Fitting a nanobody to a bacterial Dabb family protein

A protein surface that mixes greasy side chains, charges and exposed backbone poses an awkward chemical problem. Covering its nonpolar groups releases water, which is favorable, but covering its polar groups carries a cost unless the binder replaces the hydrogen bonds that water supplied. Our target, a bacterial Dabb family protein, offered such a site, formed from helices, strands and loops, and our binder was a nanobody of 118 residues. All the structures and binding effects here are computed predictions, not measurements, and they may be mistaken.

The target sequence was: MQLAPTFVRHIVIFKYKDGSSPEQIQRATDAFRALQEKIPGIRAFEHGINNSPEGKNLNFTHVYTLTFDDLAARDAYLPHPDHAQFGTLLQQLGIVEDVFVIDYLPAS

The starting nanobody was: EVQLVESGGGVVQPGGSLRLSCAASGFTLDYYRMAWYRQAAGIERELIASILSFGLKKYVDSVKGRFTISRDNSENTMYLQMNSLRAEDTGLYYCARSRGIGDDYGYWGQGTLVTVSS

Folding the sequences together gives this model.
Amino acid sequence: MQLAPTFVRHIVIFKYKDGSSPEQIQRATDAFRALQEKIPGIRAFEHGINNSPEGKNLNFTHVYTLTFDDLAARDAYLPHPDHAQFGTLLQQLGIVEDVFVIDYLPAS
Amino acid sequence: EVQLVESGGGVVQPGGSLRLSCAASGFTLDYYRMAWYRQAAGIERELIASILSFGLKKYVDSVKGRFTISRDNSENTMYLQMNSLRAEDTGLYYCARSRGIGDDYGYWGQGTLVTVSS
Repeated sequence: MQLAPTFVRHIVIFKYKDGSSPEQIQRATDAFRALQEKIPGIRAFEHGINNSPEGKNLNFTHVYTLTFDDLAARDAYLPHPDHAQFGTLLQQLGIVEDVFVIDYLPAS
Repeated sequence: EVQLVESGGGVVQPGGSLRLSCAASGFTLDYYRMAWYRQAAGIERELIASILSFGLKKYVDSVKGRFTISRDNSENTMYLQMNSLRAEDTGLYYCARSRGIGDDYGYWGQGTLVTVSS
């Protein structure tokens, strides 16, 4: 019996402060995307702007989705030095008001 | 099991400083949203500071510029540096760990008492 790979989806949703510079938001986005090249086990990176029309987004507008090869890859990502360095950049930019994070294994 | 133990409370004069500690065991502190709450006599606990993913920090307006939340991952310990203390800061201070979603805290320490008296 052969088991299929179990990917891990990691979704990070930022609420940026009102009046944040588009250039600084792009800098944060580019730095997040660059983690795929710096940290092993990131199968995919996707970024989008939340365009839901229902008025339920609570001003969480920038969605960053990472797909990891497995749980071990996700677990190694969290303490990785380049992940920590990205956190330092976010703190220096000072543009993030809040963060919402979801991790799951795709069920269907 | 998850345990949180606060220390560093005491009696100080207005304008004084204290540093509170929250020693965590049973989990890696860096992986969770962590917070400090305070409770004055007869009042519900108030969220005063939190440290989020990526080391992002939030404060209630009444403590901004006076209190600093921080953590030391090598000691699995969170801190609250409290400066320019006021009588209104008197209360029982708790550290808390999120259940995993937002400011939904399900794990609490026993509290450490801070008294600011003139």

Residues are numbered sequentially along each chain, not by an antibody scheme. In the starting model, the nanobody's second binding loop, CDR2, placed Phe54 among the target's Val12, Phe14, Phe32, His83, Phe86 and Leu90, a largely hydrophobic pocket between strand and helices. In the same loop, Leu56 rested on target Val96, Leu52 lay against target Asp98, and Lys58 formed a salt bridge with that aspartate. From CDR1, Arg33 also paired with Asp98 and hydrogen bonded to the backbone of target Val99, while Tyr31 touched target Leu78. From CDR3, Ile101 leaned on target Phe100.

A script chose the edits, all of them in the nanobody. Each mutant was made from, and compared with, the best design so far, which I will call the working design.

The first mutant changed Arg33 to Met, Phe54 to Tyr and Gly55 to Glu. It was predicted to destabilize the complex severely. No reliable pose emerged, so we can reason only from the old contacts. Methionine could not keep the salt bridge to target Asp98, tyrosine added a hydroxyl to the ring that had filled the pocket, and glutamate put a charge where glycine had grazed target Gln91. Any of these might have been responsible.

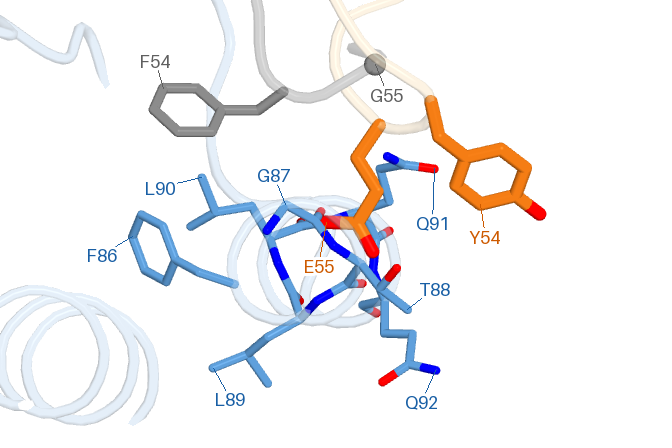
Phe54 to Tyr and Gly55 to Glu, overlaid on the earlier pose near target Phe86, Leu90 and Gln91, with old side chains gray, new ones orange and target residues blue. Dashes in these pictures mark polar contacts in a single prediction; a bond that most other predictions lack is treated as absent in the text.

Next came Ser53 to Ile with Phe54 to Asp, and the modelled interface deteriorated sharply. The nanobody could not be placed with confidence. Burying a carboxylate in a nonpolar pocket is expensive, which makes aspartate a natural suspect, but isoleucine also added bulk where serine had only brushed target Val99 and Val101.

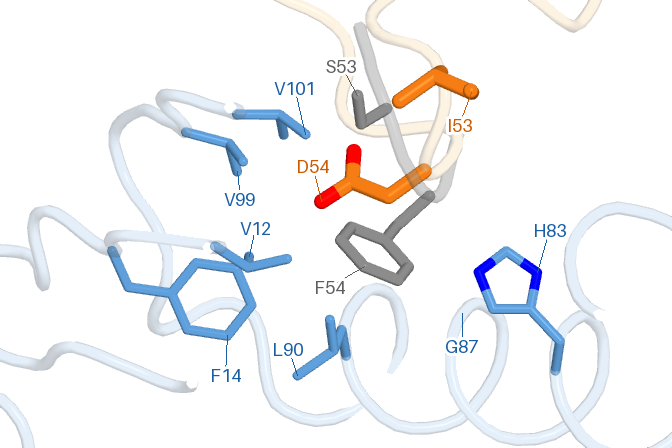
Phe54 to Asp and Ser53 to Ile, overlaid on the earlier pose near target Val12, Phe14, His83 and Val99.

Leu52 to His together with Phe54 to Tyr was predicted to destabilize the complex greatly, leaving its geometry uncertain. Both edits added polarity, one beside target Asp98 and the other at the pocket. Tyrosine looks like a conservative replacement, but its hydroxyl needs room and a partner, and it may have found neither.

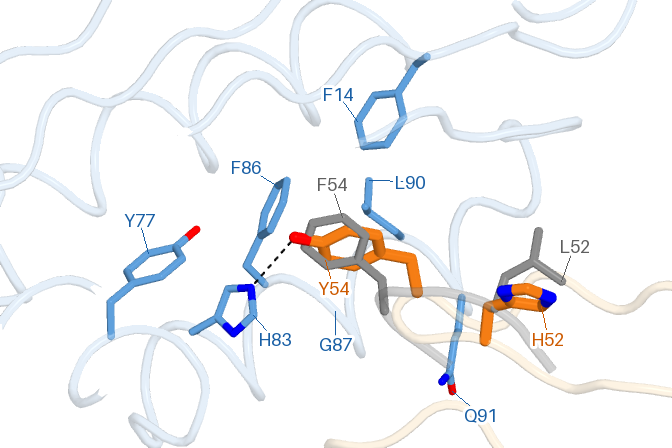
Phe54 to Tyr and Leu52 to His, with target Phe14, Tyr77, His83 and Phe86.

With Leu52 to Tyr, Phe54 to His and Leu56 to Trp, the modelled interface deteriorated badly. There was no dependable structure to inspect. Larger rings replaced the leucines that had lain on target Asp98 and Val96, while the pocket residue became smaller and more polar, so crowding and lost hydrophobic contact were both plausible.

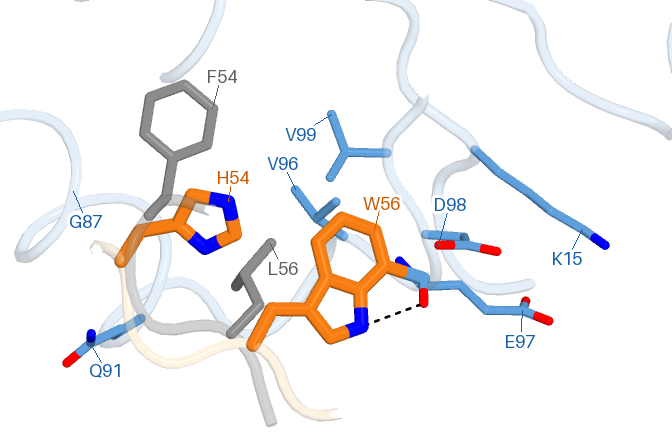
Phe54 to His and Leu56 to Trp, with target Gly87, Gln91, Val96 and Asp98.

The single edit Leu56 to Ile was predicted to stabilize the complex. Both side chains rested on Val96, in a target loop, so the contacts did not explain the gain. Isoleucine branches closer to the backbone and may have fitted that surface more comfortably. This mutant became the working design.

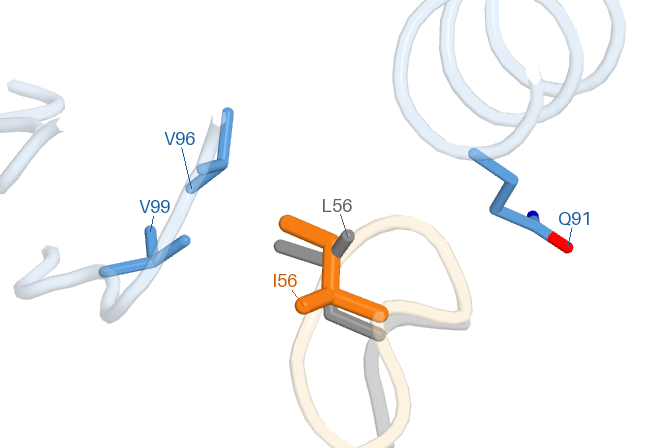
Leu56 to Ile, with target Gln91, Val96 and Val99.

Then came Ser53 to Asp, Phe54 to Ser and Ile56 to Val, and the modelled interface deteriorated steeply. In the working design, Ser53 sat against target Val99, and Phe54 filled the pocket while its backbone hydrogen bonded to target Gln91. The mutant had no trustworthy pose. Presumably serine was too small for the pocket, aspartate was a poor neighbor for a valine, or the shorter residue at 56 covered less of target Val96.

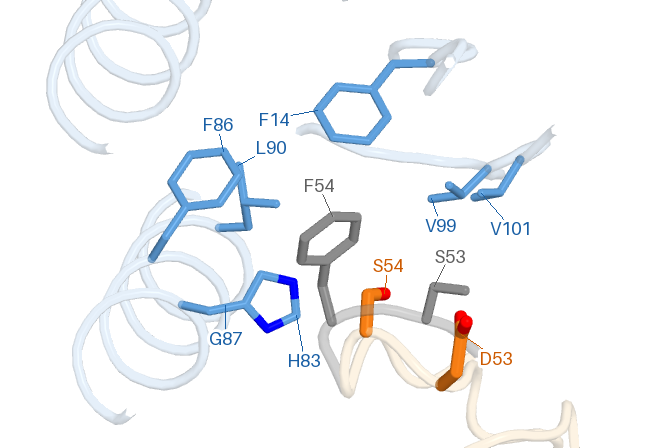
Phe54 to Ser and Ser53 to Asp, overlaid on the earlier pose near target Phe14, Phe86, Leu90 and Val99.

Pairing Ile56 to Val with Ile101 to Leu was predicted to destabilize the complex strongly, and no clear binding mode remained. The isoleucines had touched target Val96 and Phe100, respectively. One edit removed a carbon and the other moved a branch. Exact shape may have mattered, but the old contacts did not account for so large an effect.

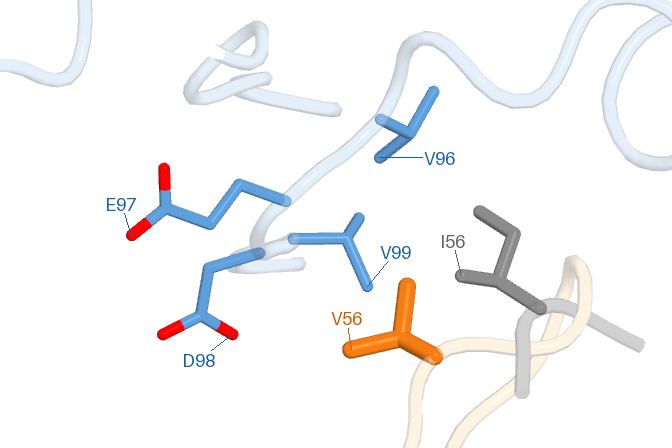
Ile56 to Val, with target Val96, Glu97, Asp98 and Val99.

After Ser53 to Trp and Ile56 to Met, the modelled interface deteriorated drastically, and the nanobody's placement was unresolved. Tryptophan probably needed much more space than serine had occupied against target Val99. Methionine also exchanged a compact, branched contact with target Val96 for a flexible chain that costs more to hold still.

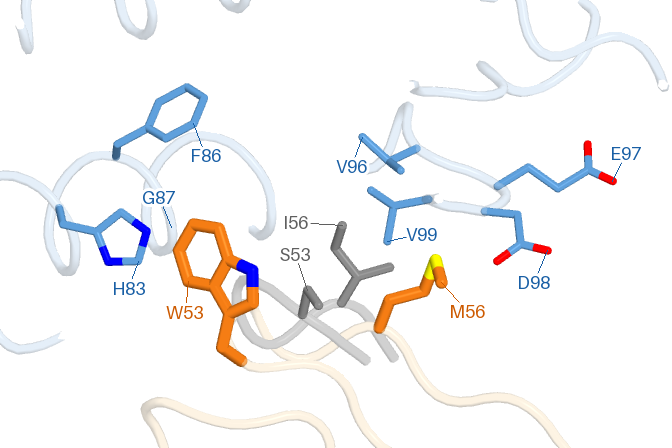
Ser53 to Trp and Ile56 to Met, with target His83, Phe86, Val96 and Val99.

A mutant carrying Leu52 to Gly, Ser53 to Pro and Ile56 to Leu was predicted to destabilize the complex severely. It gave no credible pose. Glycine removed the side chain that had met target Asp98, proline restricted the backbone beside target Val99, and leucine undid the earlier edit at target Val96. A distorted CDR2 was one possible explanation.

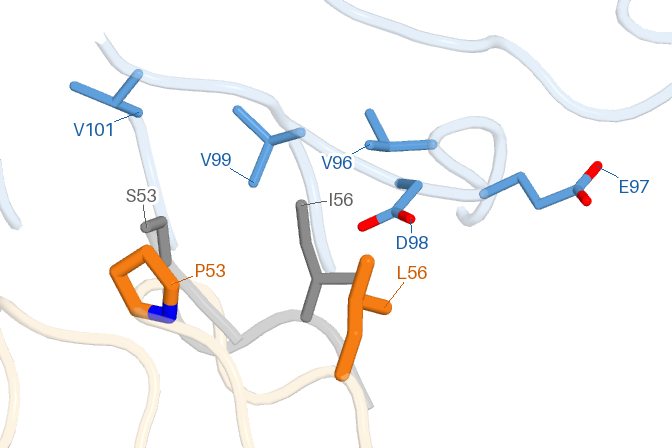
Ile56 to Leu and Ser53 to Pro, with target Val96, Asp98, Val99 and Val101.

With Lys58 to His alone, the modelled interface deteriorated. Lysine had formed a salt bridge with target Asp98, whereas histidine lay against neighboring Glu97 and hydrogen bonded to its backbone. Histidine is mostly uncharged at neutral pH, and in this setting its new contacts apparently did not repay the lost ion pair.

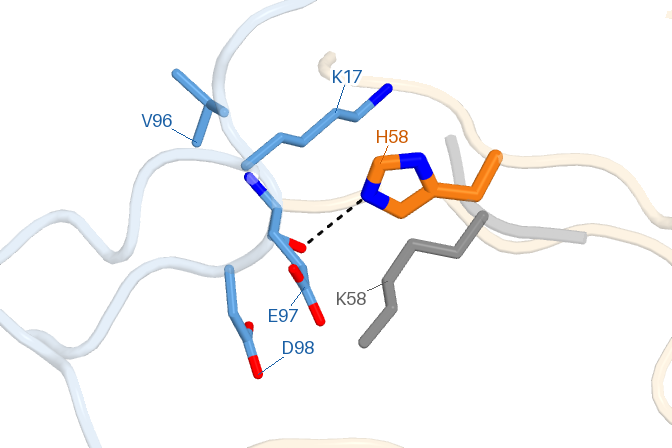
Lys58 to His, with target Lys17, Val96, Glu97 and Asp98.

Leu52 to Tyr combined with Phe54 to Met was predicted to destabilize the complex greatly, with no well-defined arrangement of the partners. Methionine is hydrophobic, but it lacks the flat, rigid face that phenylalanine had offered the pocket. Tyrosine might equally have crowded target Asp98, so the two effects could not be separated.

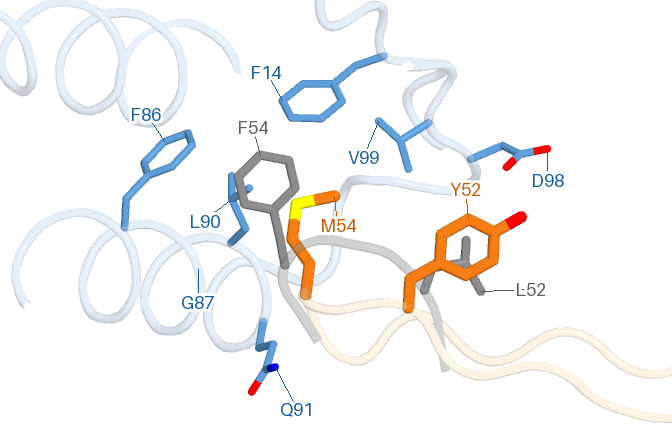
Phe54 to Met and Leu52 to Tyr, with target Phe14, Phe86, Leu90 and Asp98.

When Tyr31 to Glu accompanied Leu52 to Tyr, the modelled interface deteriorated sharply. The pose was unreliable even with Phe54 retained. Tyr31 had only skimmed target Leu78 and Pro79, which cast suspicion on the larger ring beside target Asp98, although adding a negative charge to a binder facing acidic residues could also have hurt.

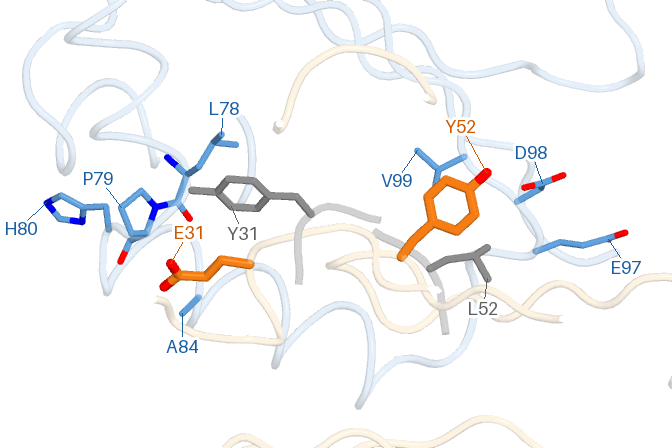
Leu52 to Tyr and Tyr31 to Glu, with target Leu78, Pro79, Glu97 and Asp98.

Leu52 to Ile together with Ser53 to Ala was predicted to stabilize the complex. Where leucine had pressed on target Asp98, isoleucine only lightly touched the strand from Glu97 to Val99. Alanine kept serine's contact with target Val99. Elsewhere, the nanobody's Lys58 gained a hydrogen bond to the backbone of target Glu97, and Arg33 lost its bond to the backbone of target Val99. Removing a hydroxyl beside a valine may have helped, or the loop may have settled differently. Both edits passed into the working design.

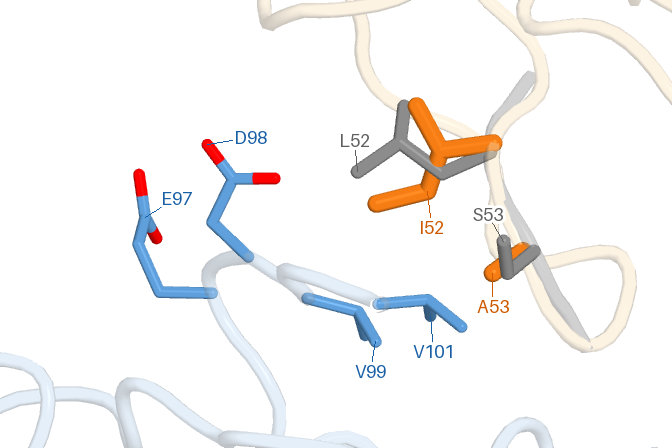
Leu52 to Ile and Ser53 to Ala, with target Glu97, Asp98, Val99 and Val101.

On that background, Ile56 to Leu made the modelled interface deteriorate. Leucine reached target Leu90 and Gln91 as well as Val96, and the backbone of nanobody Lys57 gained a hydrogen bond to Gln91. Meanwhile Phe54 picked up target Phe32 but lost its contact with Gly87 and its backbone bond to Gln91. These exchanges offered no clear explanation, but the result agreed with the earlier preference for isoleucine. Touching more residues did not guarantee a better fit, and Ile56 stayed.

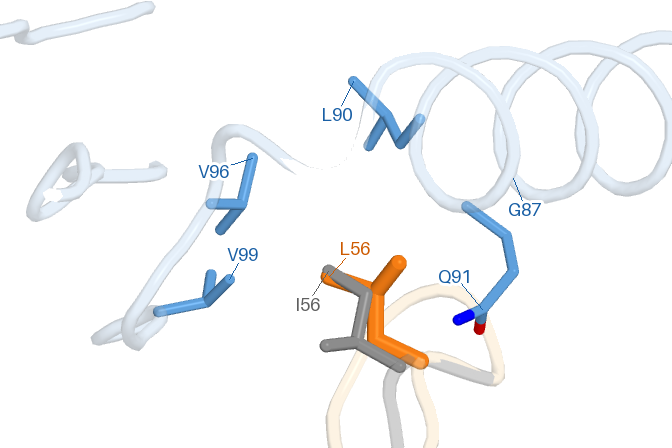
Ile56 to Leu, with target Gly87, Leu90, Gln91 and Val96.

The next mutant joined Lys58 to His with Ser98 to Gly, in the nanobody's CDR3, and was predicted to stabilize the complex. Histidine kept the hydrogen bond to the backbone of target Glu97 and also nestled against that residue. Neither serine nor glycine at 98 made a lasting target contact. Nearby, however, Ile101 reached target Phe60, and the backbone of Gly102 bonded to target Asp98. In CDR2, Gly55 gained a backbone hydrogen bond to target Gln91.

Why did histidine fare differently here? By now Lys58 no longer showed its salt bridge, so replacing it may have cost less. Glycine may also have let CDR3 settle closer to the target. Neither edit could take the credit alone, and both entered the working design.

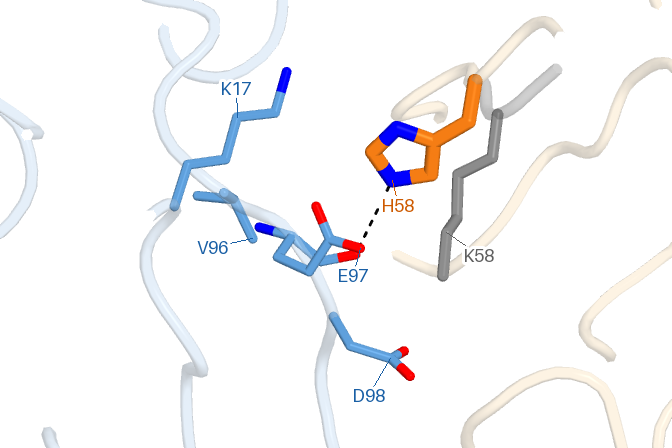
Lys58 to His, beside target Lys17, Val96, Glu97 and Asp98.

His58 to Asn with Ile101 to Phe was predicted to destabilize the complex. Asparagine preserved the bond to the backbone of target Glu97 but gave up the ring's packing. Phenylalanine kept target Phe60 and Phe100 and added the target's Leu58. In CDR2, Phe54 lost touch with target Gly87, and the backbone bonds from Phe54 and Gly55 to target Gln91 gave way to one from Lys57. The broader CDR3 contact perhaps failed to offset those losses, and neither edit was kept.

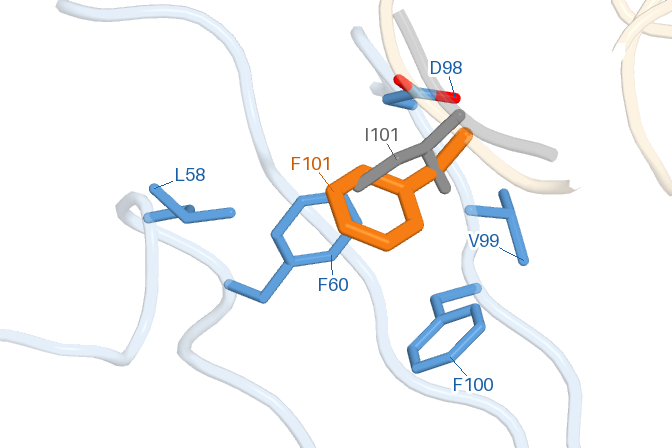
Ile101 to Phe, with target Leu58, Phe60 and Phe100.

With Asp30 to Ser, Tyr32 to His and Ile56 to Tyr, the modelled interface improved. The two CDR1 positions had no persistent target contact before or after. Isoleucine at 56 had been touching target Leu90 and Val96. Tyrosine kept these, extended to Gln91 and Gly94, and hydrogen bonded to the target backbone at Ile95 and Val96. Its ring could cover nonpolar surface while its hydroxyl satisfied the loop's backbone, a plausible source of the gain, although the CDR1 edits may have contributed.

Here too, the nanobody's Lys57 took over backbone bonding to target Gln91 from Phe54 and Gly55, and Phe54 left target Gly87. That rearrangement had now accompanied opposite outcomes, so it was a poor guide by itself. All three edits joined the working design.

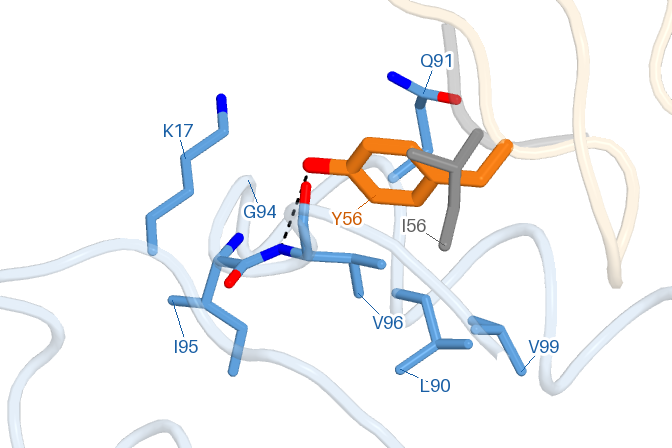
Ile56 to Tyr, with target Leu90, Gln91, Gly94, Ile95 and Val96.

Changing Ala53 to Leu, Tyr56 to Phe and Gly102 to Tyr was predicted to destabilize the complex strongly. No convincing pose was found. Phenylalanine lacked the hydroxyl for bonding to the target loop, and the other edits added bulk where small residues had approached target Val99 and Asp98. Lost hydrogen bonds, crowding or both could have explained it.

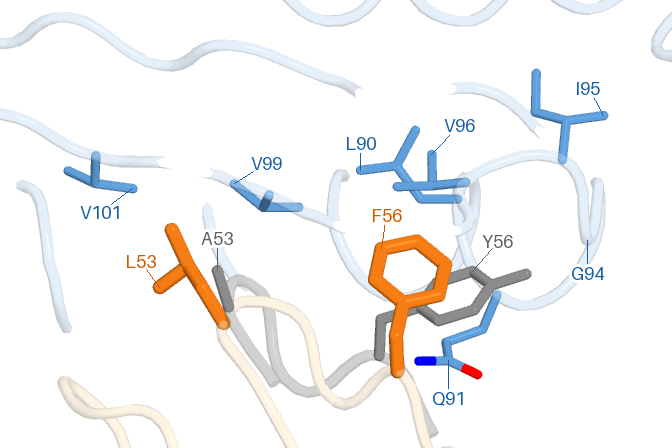
Tyr56 to Phe and Ala53 to Leu, with target Leu90, Ile95, Val96 and Val99.

After Arg33 to Leu, Phe54 to Asn and Gly102 to Ala, the modelled interface deteriorated severely, and the binding geometry was uncertain. Leucine removed the charge paired with target Asp98, asparagine offered the pocket a small polar amide, and alanine may have disturbed the backbone that bonded to Asp98. The working design stayed as it was.

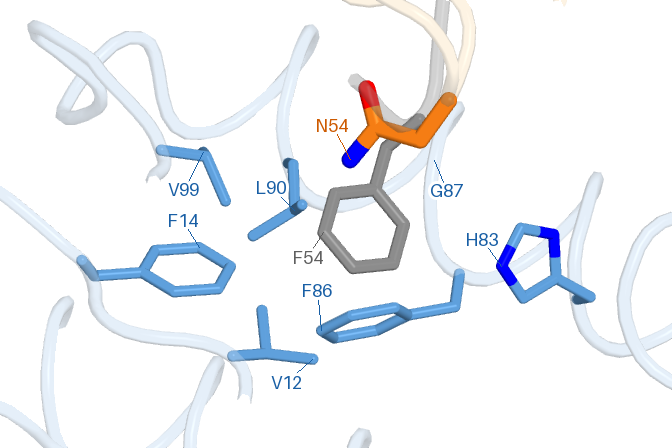
Phe54 to Asn, overlaid on the earlier pose near target Val12, Phe14, Phe86 and Leu90.

The best design overall therefore carried Asp30 to Ser, Tyr32 to His, Leu52 to Ile, Ser53 to Ala, Leu56 to Tyr, Lys58 to His and Ser98 to Gly. Together these edits were predicted to stabilize the complex greatly relative to the start, and the interface was modelled with confidence.

Its sequence was: EVQLVESGGGVVQPGGSLRLSCAASGFTLSYHRMAWYRQAAGIERELIASIIAFGYKHYVDSVKGRFTISRDNSENTMYLQMNSLRAEDTGLYYCARGRGIGDDYGYWGQGTLVTVSS

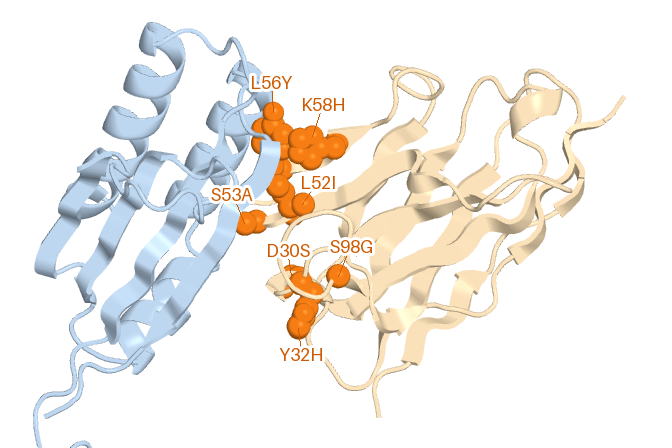
The whole final complex, with the target pale blue, the nanobody pale orange and the side chains that differ from the start as orange spheres.

So what did this target want from a binder? The predictions favored phenylalanine at nanobody position 54, in the pocket lined by target Val12, Phe14, Phe32, His83, Phe86, Leu90 and Val99. Every mutant that replaced it fared far worse, though each also carried other edits. Beside it, they favored isoleucine at 52 against target Asp98 and a small alanine at 53 against target Val99. At 56, isoleucine was preferred to leucine, and the best design used a tyrosine that both covered the target loop and bonded to its backbone.

Around the acidic strand, the favored design paired Arg33 with target Asp98, brought the backbone of Gly102 to the same residue, and bonded His58 to the backbone of target Val96 and Glu97. That histidine came with glycine at nanobody position 98, and was unfavorable alone when it displaced a salt bridge. Hydrophobic contacts completed the interface, with Ile101 against target Phe60 and Phe100, and Tyr31 against target Leu78.

With the caution that these lessons came mostly from combined edits, the predictions argued against polar or flexible replacements at 54, rings or glycine at 52, bulk, charge or proline at 53, a side chain at 102, and loss of the positive charge at 33. They favored a binder that filled the pocket with a plain aromatic ring, kept the preceding residue small, and supplied partners for the charge and exposed backbone around it.